User: The target is a DUF2492 domain-containing protein from Gammaproteobacteria.

Target sequence: MQTTESRHGHDVLNLIADASTPFTIKTLHAYVEQHWGTNVHFHTCKLNDLSLEALITFLLSRNKITLDGDNLHTNRDKICQH

Starting nanobody: QGQLVESGGGLVQPGGSLRLSCADAGDTSRIYVMAWYRQAPGKERELVARISLFGFTNYADFVKGRFTISRDNAKSTLYLQMNSLKPEDTAMYYCARIIPYLNNKTYWGQGTRVTVSA

Modelled complex:
Amino acid sequence: MQTTESRHGHDVLNLIADASTPFTIKTLHAYVEQHWGTNVHFHTCKLNDLSLEALITFLLSRNKITLDGDNLHTNRDKICQH
Amino acid sequence: QGQLVESGGGLVQPGGSLRLSCADAGDTSRIYVMAWYRQAPGKERELVARISLFGFTNYADFVKGRFTISRDNAKSTLYLQMNSLKPEDTAMYYCARIIPYLNNKTYWGQGTRVTVSA
Repeated sequence: MQTTESRHGHDVLNLIADASTPFTIKTLHAYVEQHWGTNVHFHTCKLNDLSLEALITFLLSRNKITLDGDNLHTNRDKICQH
Repeated sequence: QGQLVESGGGLVQPGGSLRLSCADAGDTSRIYVMAWYRQAPGKERELVARISLFGFTNYADFVKGRFTISRDNAKSTLYLQMNSLKPEDTAMYYCARIIPYLNNKTYWGQGTRVTVSA
């Protein structure tokens, strides 16, 4: 478990899944900076010390989030596959 | 090599312009960090320009003001607009895909040659 300033990647998955208006990569970046800070880092079951950029690229590569045009969506079927 | 294919290189006089293109046949460039590197004969490969997932750009000091990196996500294509070219810019230019969560592991294209001479 990482110390202060580290959030689980699930927080981003849930943020995207619960949004009433879909996030884009840019609006997600702006939201995270405003609410969680410019220096926030993330962890998953496999990876530590991820920037938001590293986390997003990981989540996309593992199909845990997807892009439909510019809009992000969480693949809820993949959330429990840690 | 990878699925990255560079084009647009050639011979140009000092002060001239070229636009390099990098096609990603795998259509994955929009979800990764992308960059241009170059390698002159006998020298190490060096960063020219990088574009983040969020659209932020970073340029090597030698580039300032002369080159512009851009990405067209609809075409899965990365560009490098090169203006005010100098003989020192002569090199093989490589498109790169960078994977931040793998310690910035980098996948390279085959390269396109740029020659700047009178």

Reply: All structures here are computed, so every effect on binding is a prediction rather than a measurement.

User: With each chain numbered sequentially, binder F54 in CDR2 rests against target I25, H29, L52, E53 and I56. What does F54Y do?

Reply: The modelled interface deteriorates sharply against the starting design, our reference, and no reliable pose emerges. The added hydroxyl may fit poorly in this largely nonpolar patch between helices.

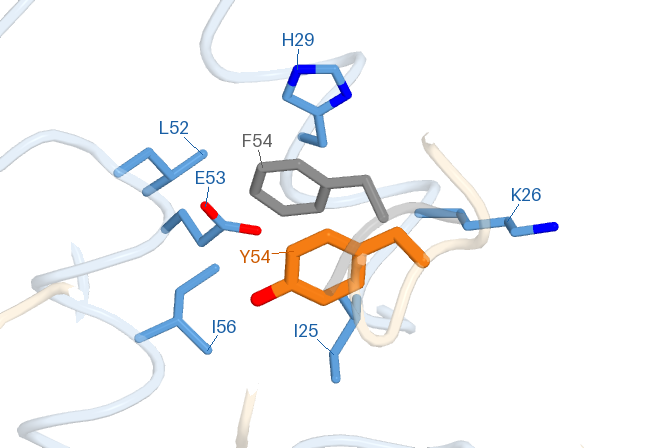
F54Y is overlaid on the reference pose, with the old side chain gray, the new one orange, and target I25, H29, L52, E53 and I56 blue. Dashes in these pictures mark polar contacts in a single prediction; the discussion ignores those that don't recur across predictions.

User: What about R30W+F54H? Binder R30 touches target L67, and F54 occupies that same patch.

Reply: The calculation strongly disfavors this variant and cannot place it with confidence. Histidine may be too polar to replace phenylalanine here, though the bulky tryptophan could also contribute.

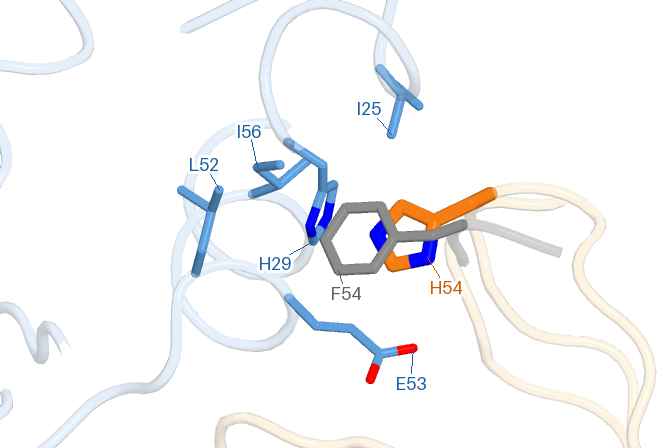
F54H is shown with target I25, H29, L52, E53 and I56.

User: Binder I31 contacts target L60, while binder L53 meets target I25, E53 and I56 and hydrogen-bonds to E53 through its backbone. How does I31Q+L53Y fare?

Reply: It is heavily disfavored, with no dependable pose. Both replacements put polar groups where aliphatic side chains meet nonpolar surface, so either could be responsible.

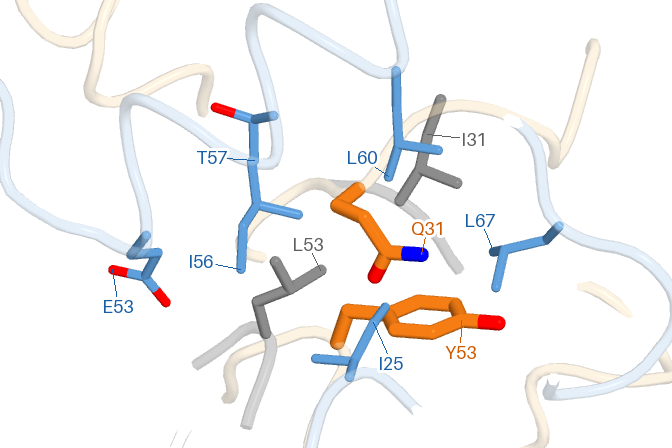
I31Q+L53Y is overlaid on the reference pose beside target I25, E53, I56 and L60.

User: In CDR3, binder Y101 touches target L47, T57, F58 and S61, with a hydrogen bond to S61. What happens with Y101H?

Reply: The modelled interface improves, and this variant becomes the reference. H101 lies against target A54, T57 and F58, keeps the S61 bond, and adds hydrogen bonds to T57 and the F58 backbone. Binder P100 also gains contact with target E53. The smaller ring, whose nitrogens can donate or accept hydrogen bonds, probably matches this helix better.

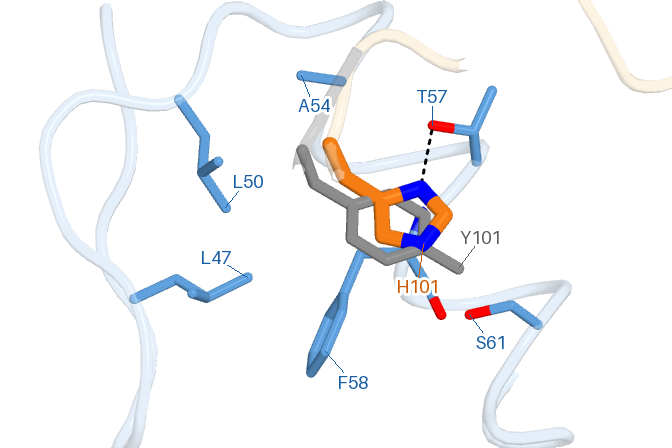
Y101H is shown with target L47, A54, T57, F58 and S61.

User: And V33T+L53K? Binder V33 touches target E53, and binder L53 now reaches target T57 as well as I25, E53 and I56.

Reply: The calculation strongly disfavors the pair and finds no convincing pose. Although target E53 is acidic, lysine may bring its charge too close to the isoleucines. The effect of threonine is not isolated.

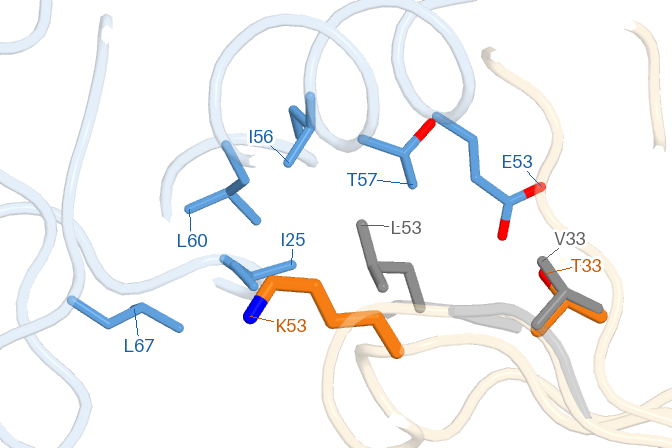
V33T+L53K is overlaid on the reference pose near target I25, E53, I56 and T57.

User: Consider Y32N+L53I. Binder Y32 has no persistent contact in the reference, and L53 has those just described.

Reply: This pair is favored, and both replacements enter the reference. Binder N32 only grazes target T57, while I53 keeps all the leucine's contacts, including the backbone hydrogen bond. Isoleucine may fit more snugly, but such similar contacts neither explain the gain nor show which replacement supplies it.

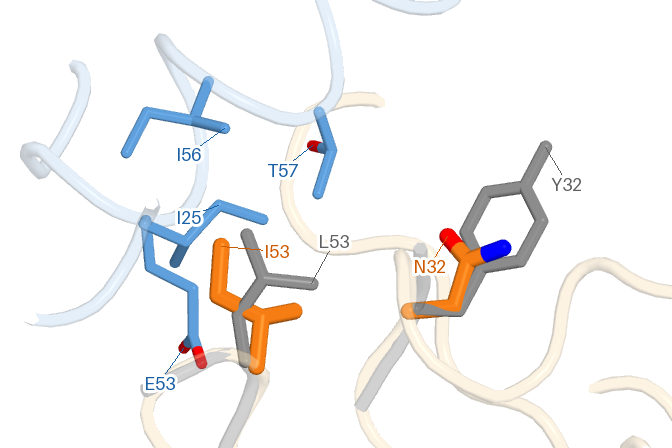
Y32N+L53I appears beside target I25, E53, I56 and T57.

User: Binder V33 still sits against target E53. What does V33L alone do?

Reply: The modelled interface deteriorates greatly. Despite its extra carbon, leucine hardly reaches target E53, which suggests that compact shape matters more here than added hydrophobic bulk.

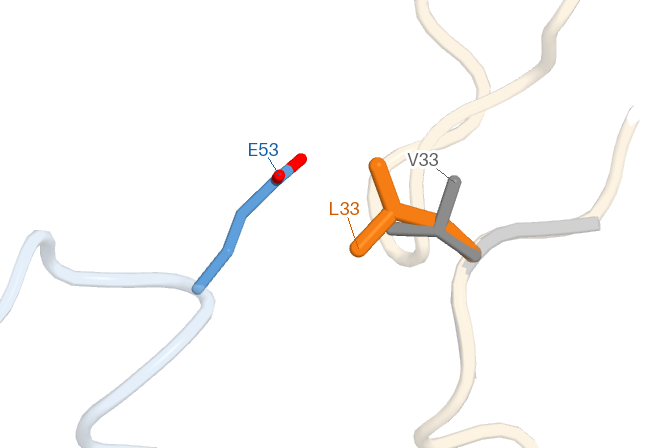
V33L is shown with target E53.

User: How about F54Y+P100E? Binder F54 occupies its patch between the helices, and P100 touches target E53, A54 and T57.

Reply: It is strongly disfavored, leaving no trustworthy pose. F54Y is already disfavored alone and may suffice. Glutamate could add repulsion from target E53 while removing proline's restraint on the loop.

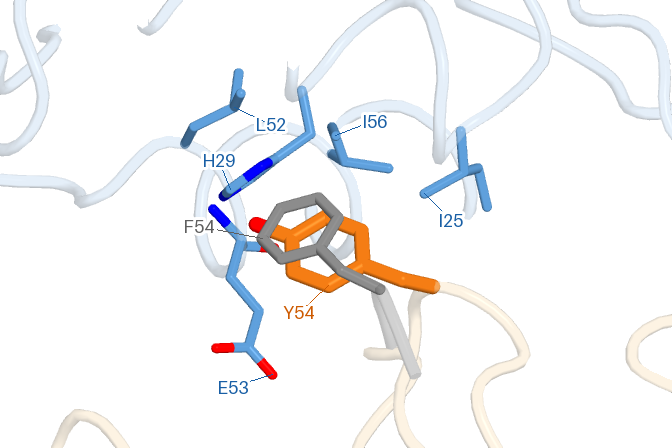
F54Y is drawn among target I25, H29, L52, E53 and I56.

User: What of V33P+S52N? Binder V33 contacts target E53, which binder S52 only brushes.

Reply: The modelled interface improves, making this the reference. Binder P33 keeps the contact with target E53, and N52 still only brushes it. Binder I31 shifts from target L60 to I25 and L67, while binder I53 loses target T57. Proline may reshape CDR1 helpfully, though its contribution cannot be separated from asparagine's.

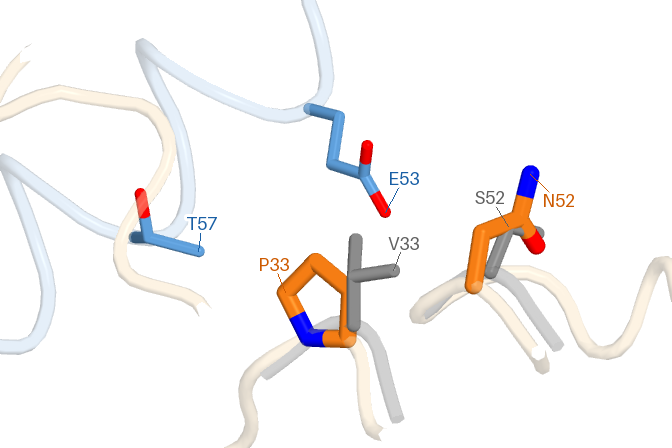
V33P+S52N is shown with target E53 and T57.

User: Binder I53 now meets target I25, E53 and I56, and binder P100 meets target E53, A54 and T57. What follows from I53V+P100L?

Reply: A large deterioration of the modelled interface. V53 keeps its contact and backbone bond with target E53 but loses I25 and I56, and L100 loses target T57. Binder N52 settles against target E53, but binder I31, P33 and H101 all shed contacts. Valine may be too short, and losing proline may loosen CDR3.

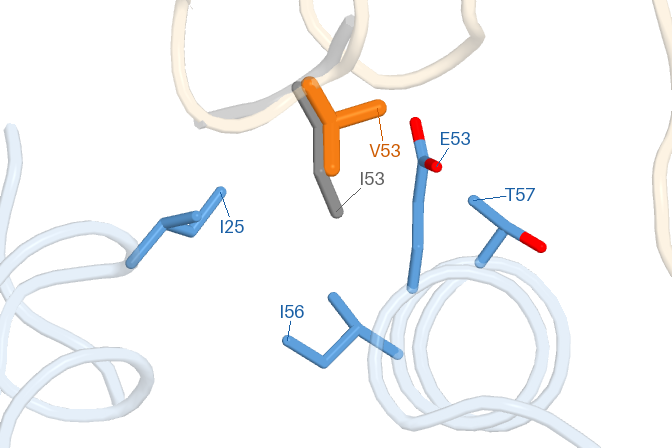
I53V appears with target I25, E53, I56 and T57.

User: And P33A+H101Y? Binder P33 touches target E53, and H101 hydrogen-bonds to target T57, S61 and the F58 backbone.

Reply: The calculation disfavors it. A33 makes only faint contact with target E53. Y101 lies against target A54, T57, F58 and S61 but hydrogen-bonds only to S61. Binder I31 loses target I25, while binder I53 regains target T57. The lost bonds fit the earlier preference for histidine, although alanine may share the cost.

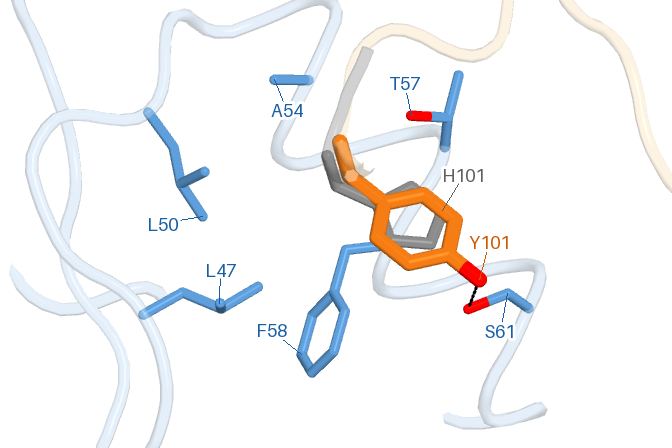
H101Y is drawn beside target A54, T57, F58 and S61.

User: Binder N32 grazes target T57, and I53 rests on target I25, E53 and I56. How does N32T+I53F compare?

Reply: The modelled interface deteriorates severely, and the binder's placement is uncertain. As with tyrosine, an aromatic ring may be too bulky at binder position 53, but neither ring is tested alone.

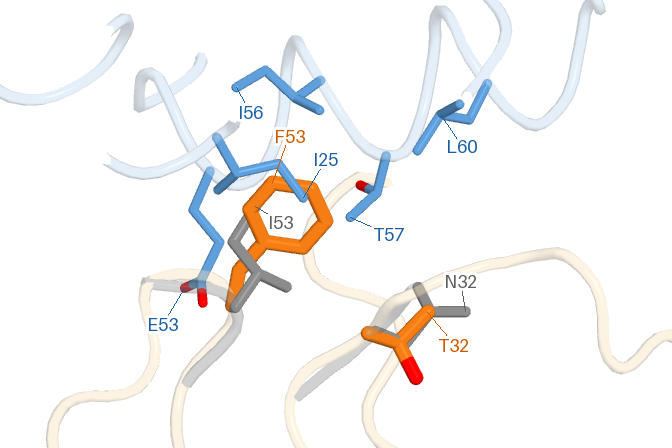
N32T+I53F is shown with target I25, E53, I56 and T57.

User: What about I31Y+H101D? Binder I31 contacts target I25 and L67, and H101 engages target A54, T57, F58 and S61.

Reply: This variant is strongly disfavored and yields no reliable pose. Aspartate probably cannot reproduce histidine's hydrogen bonds, and tyrosine may crowd the isoleucine's site.

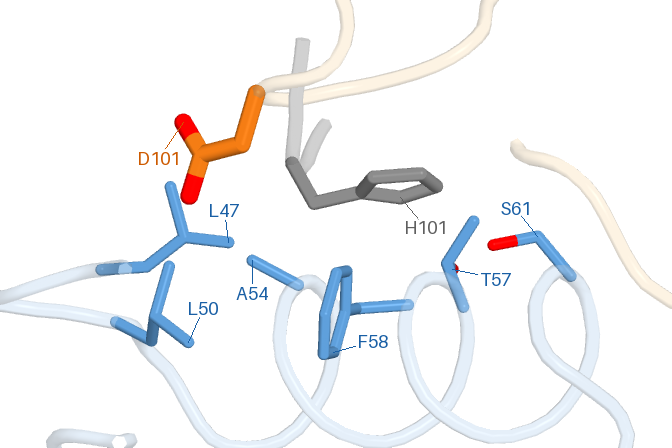
H101D appears beside target A54, T57, F58 and S61.

User: F56I+H101R changes that same histidine along with binder F56, which leans on target H29. What is the result?

Reply: The modelled interface deteriorates steeply. I56 in the binder scarcely meets target H29, and R101 keeps only contact with target F58 and the S61 hydrogen bond, though binder I53 regains target T57. Long, flexible arginine seems a poor substitute for the compact ring, but its effect is not isolated.

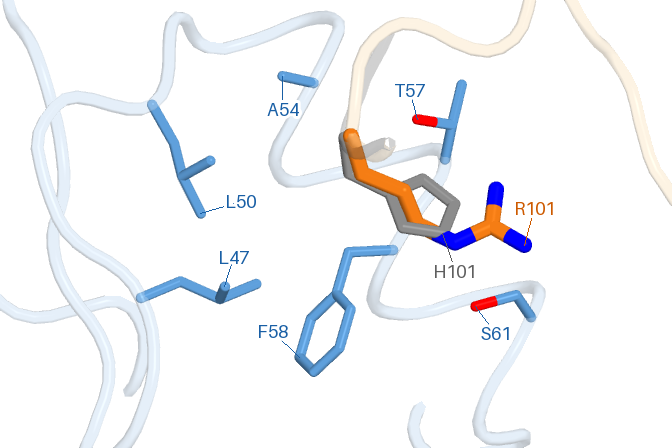
H101R is shown with target A54, T57, F58 and S61.

User: In CDR1, binder T28 has no lasting contact, and S29 skims target L60 and L67. What does T28I+S29G do?

Reply: The modelled interface is essentially unchanged, so the reference stays. I28 remains unengaged and G29 skims the same residues, while binder I31 loses target L67. Both replacements probably sit too far toward the edge to matter much.

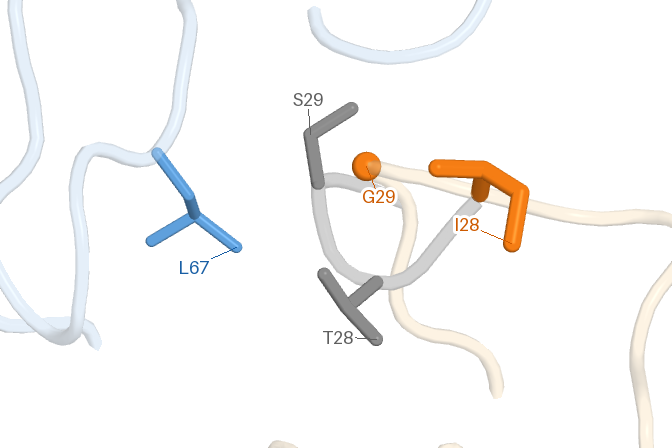
T28I+S29G is drawn with target L67.

User: And F56S alone, where the binder's ring meets target H29?

Reply: The calculation is about neutral, and the reference is retained. S56 makes no consistent target contact, so the ring's contact appears dispensable. This points toward H101R as the main cost in F56I+H101R, without proving it.

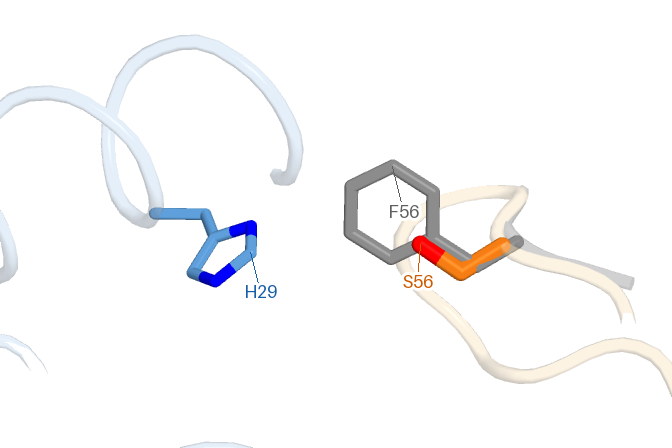
F56S is shown with target H29.

User: Which design comes out best overall?

Reply: The one carrying Y32N+V33P+S52N+L53I+Y101H. The calculation strongly favors it over the start and predicts its interface with confidence.

Final sequence: QGQLVESGGGLVQPGGSLRLSCADAGDTSRINPMAWYRQAPGKERELVARINIFGFTNYADFVKGRFTISRDNAKSTLYLQMNSLKPEDTAMYYCARIIPHLNNKTYWGQGTRVTVSA

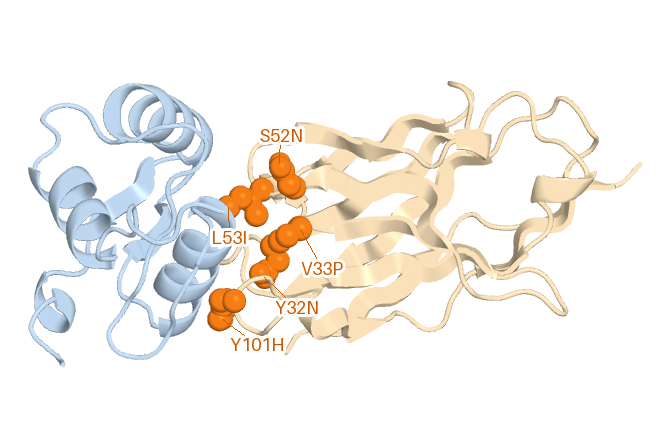
The whole final complex shows the target in pale blue and the binder in pale orange, with side chains that differ from the start as orange spheres.

User: What does this target want from a binder?

Reply: The predictions favor closely fitted nonpolar side chains in CDR2: phenylalanine at binder position 54 against target I25, H29, L52, E53 and I56, and isoleucine at 53, with its backbone bonded to target E53. In CDR3 they favor P100 beside H101, whose ring hydrogen-bonds to target T57, S61 and the F58 backbone. In CDR1 they favor aliphatic I31 and a compact residue at 33, with proline favored in combination with N52. Binder positions 28, 29 and 56 appear more tolerant.

The clearest replacements to avoid are F54Y and V33L, each strongly disfavored alone. Paired variants also argue, less directly, against aromatic, charged or shorter side chains at binder position 53, polar or bulky ones at 31, replacing P100, and aspartate or arginine at 101.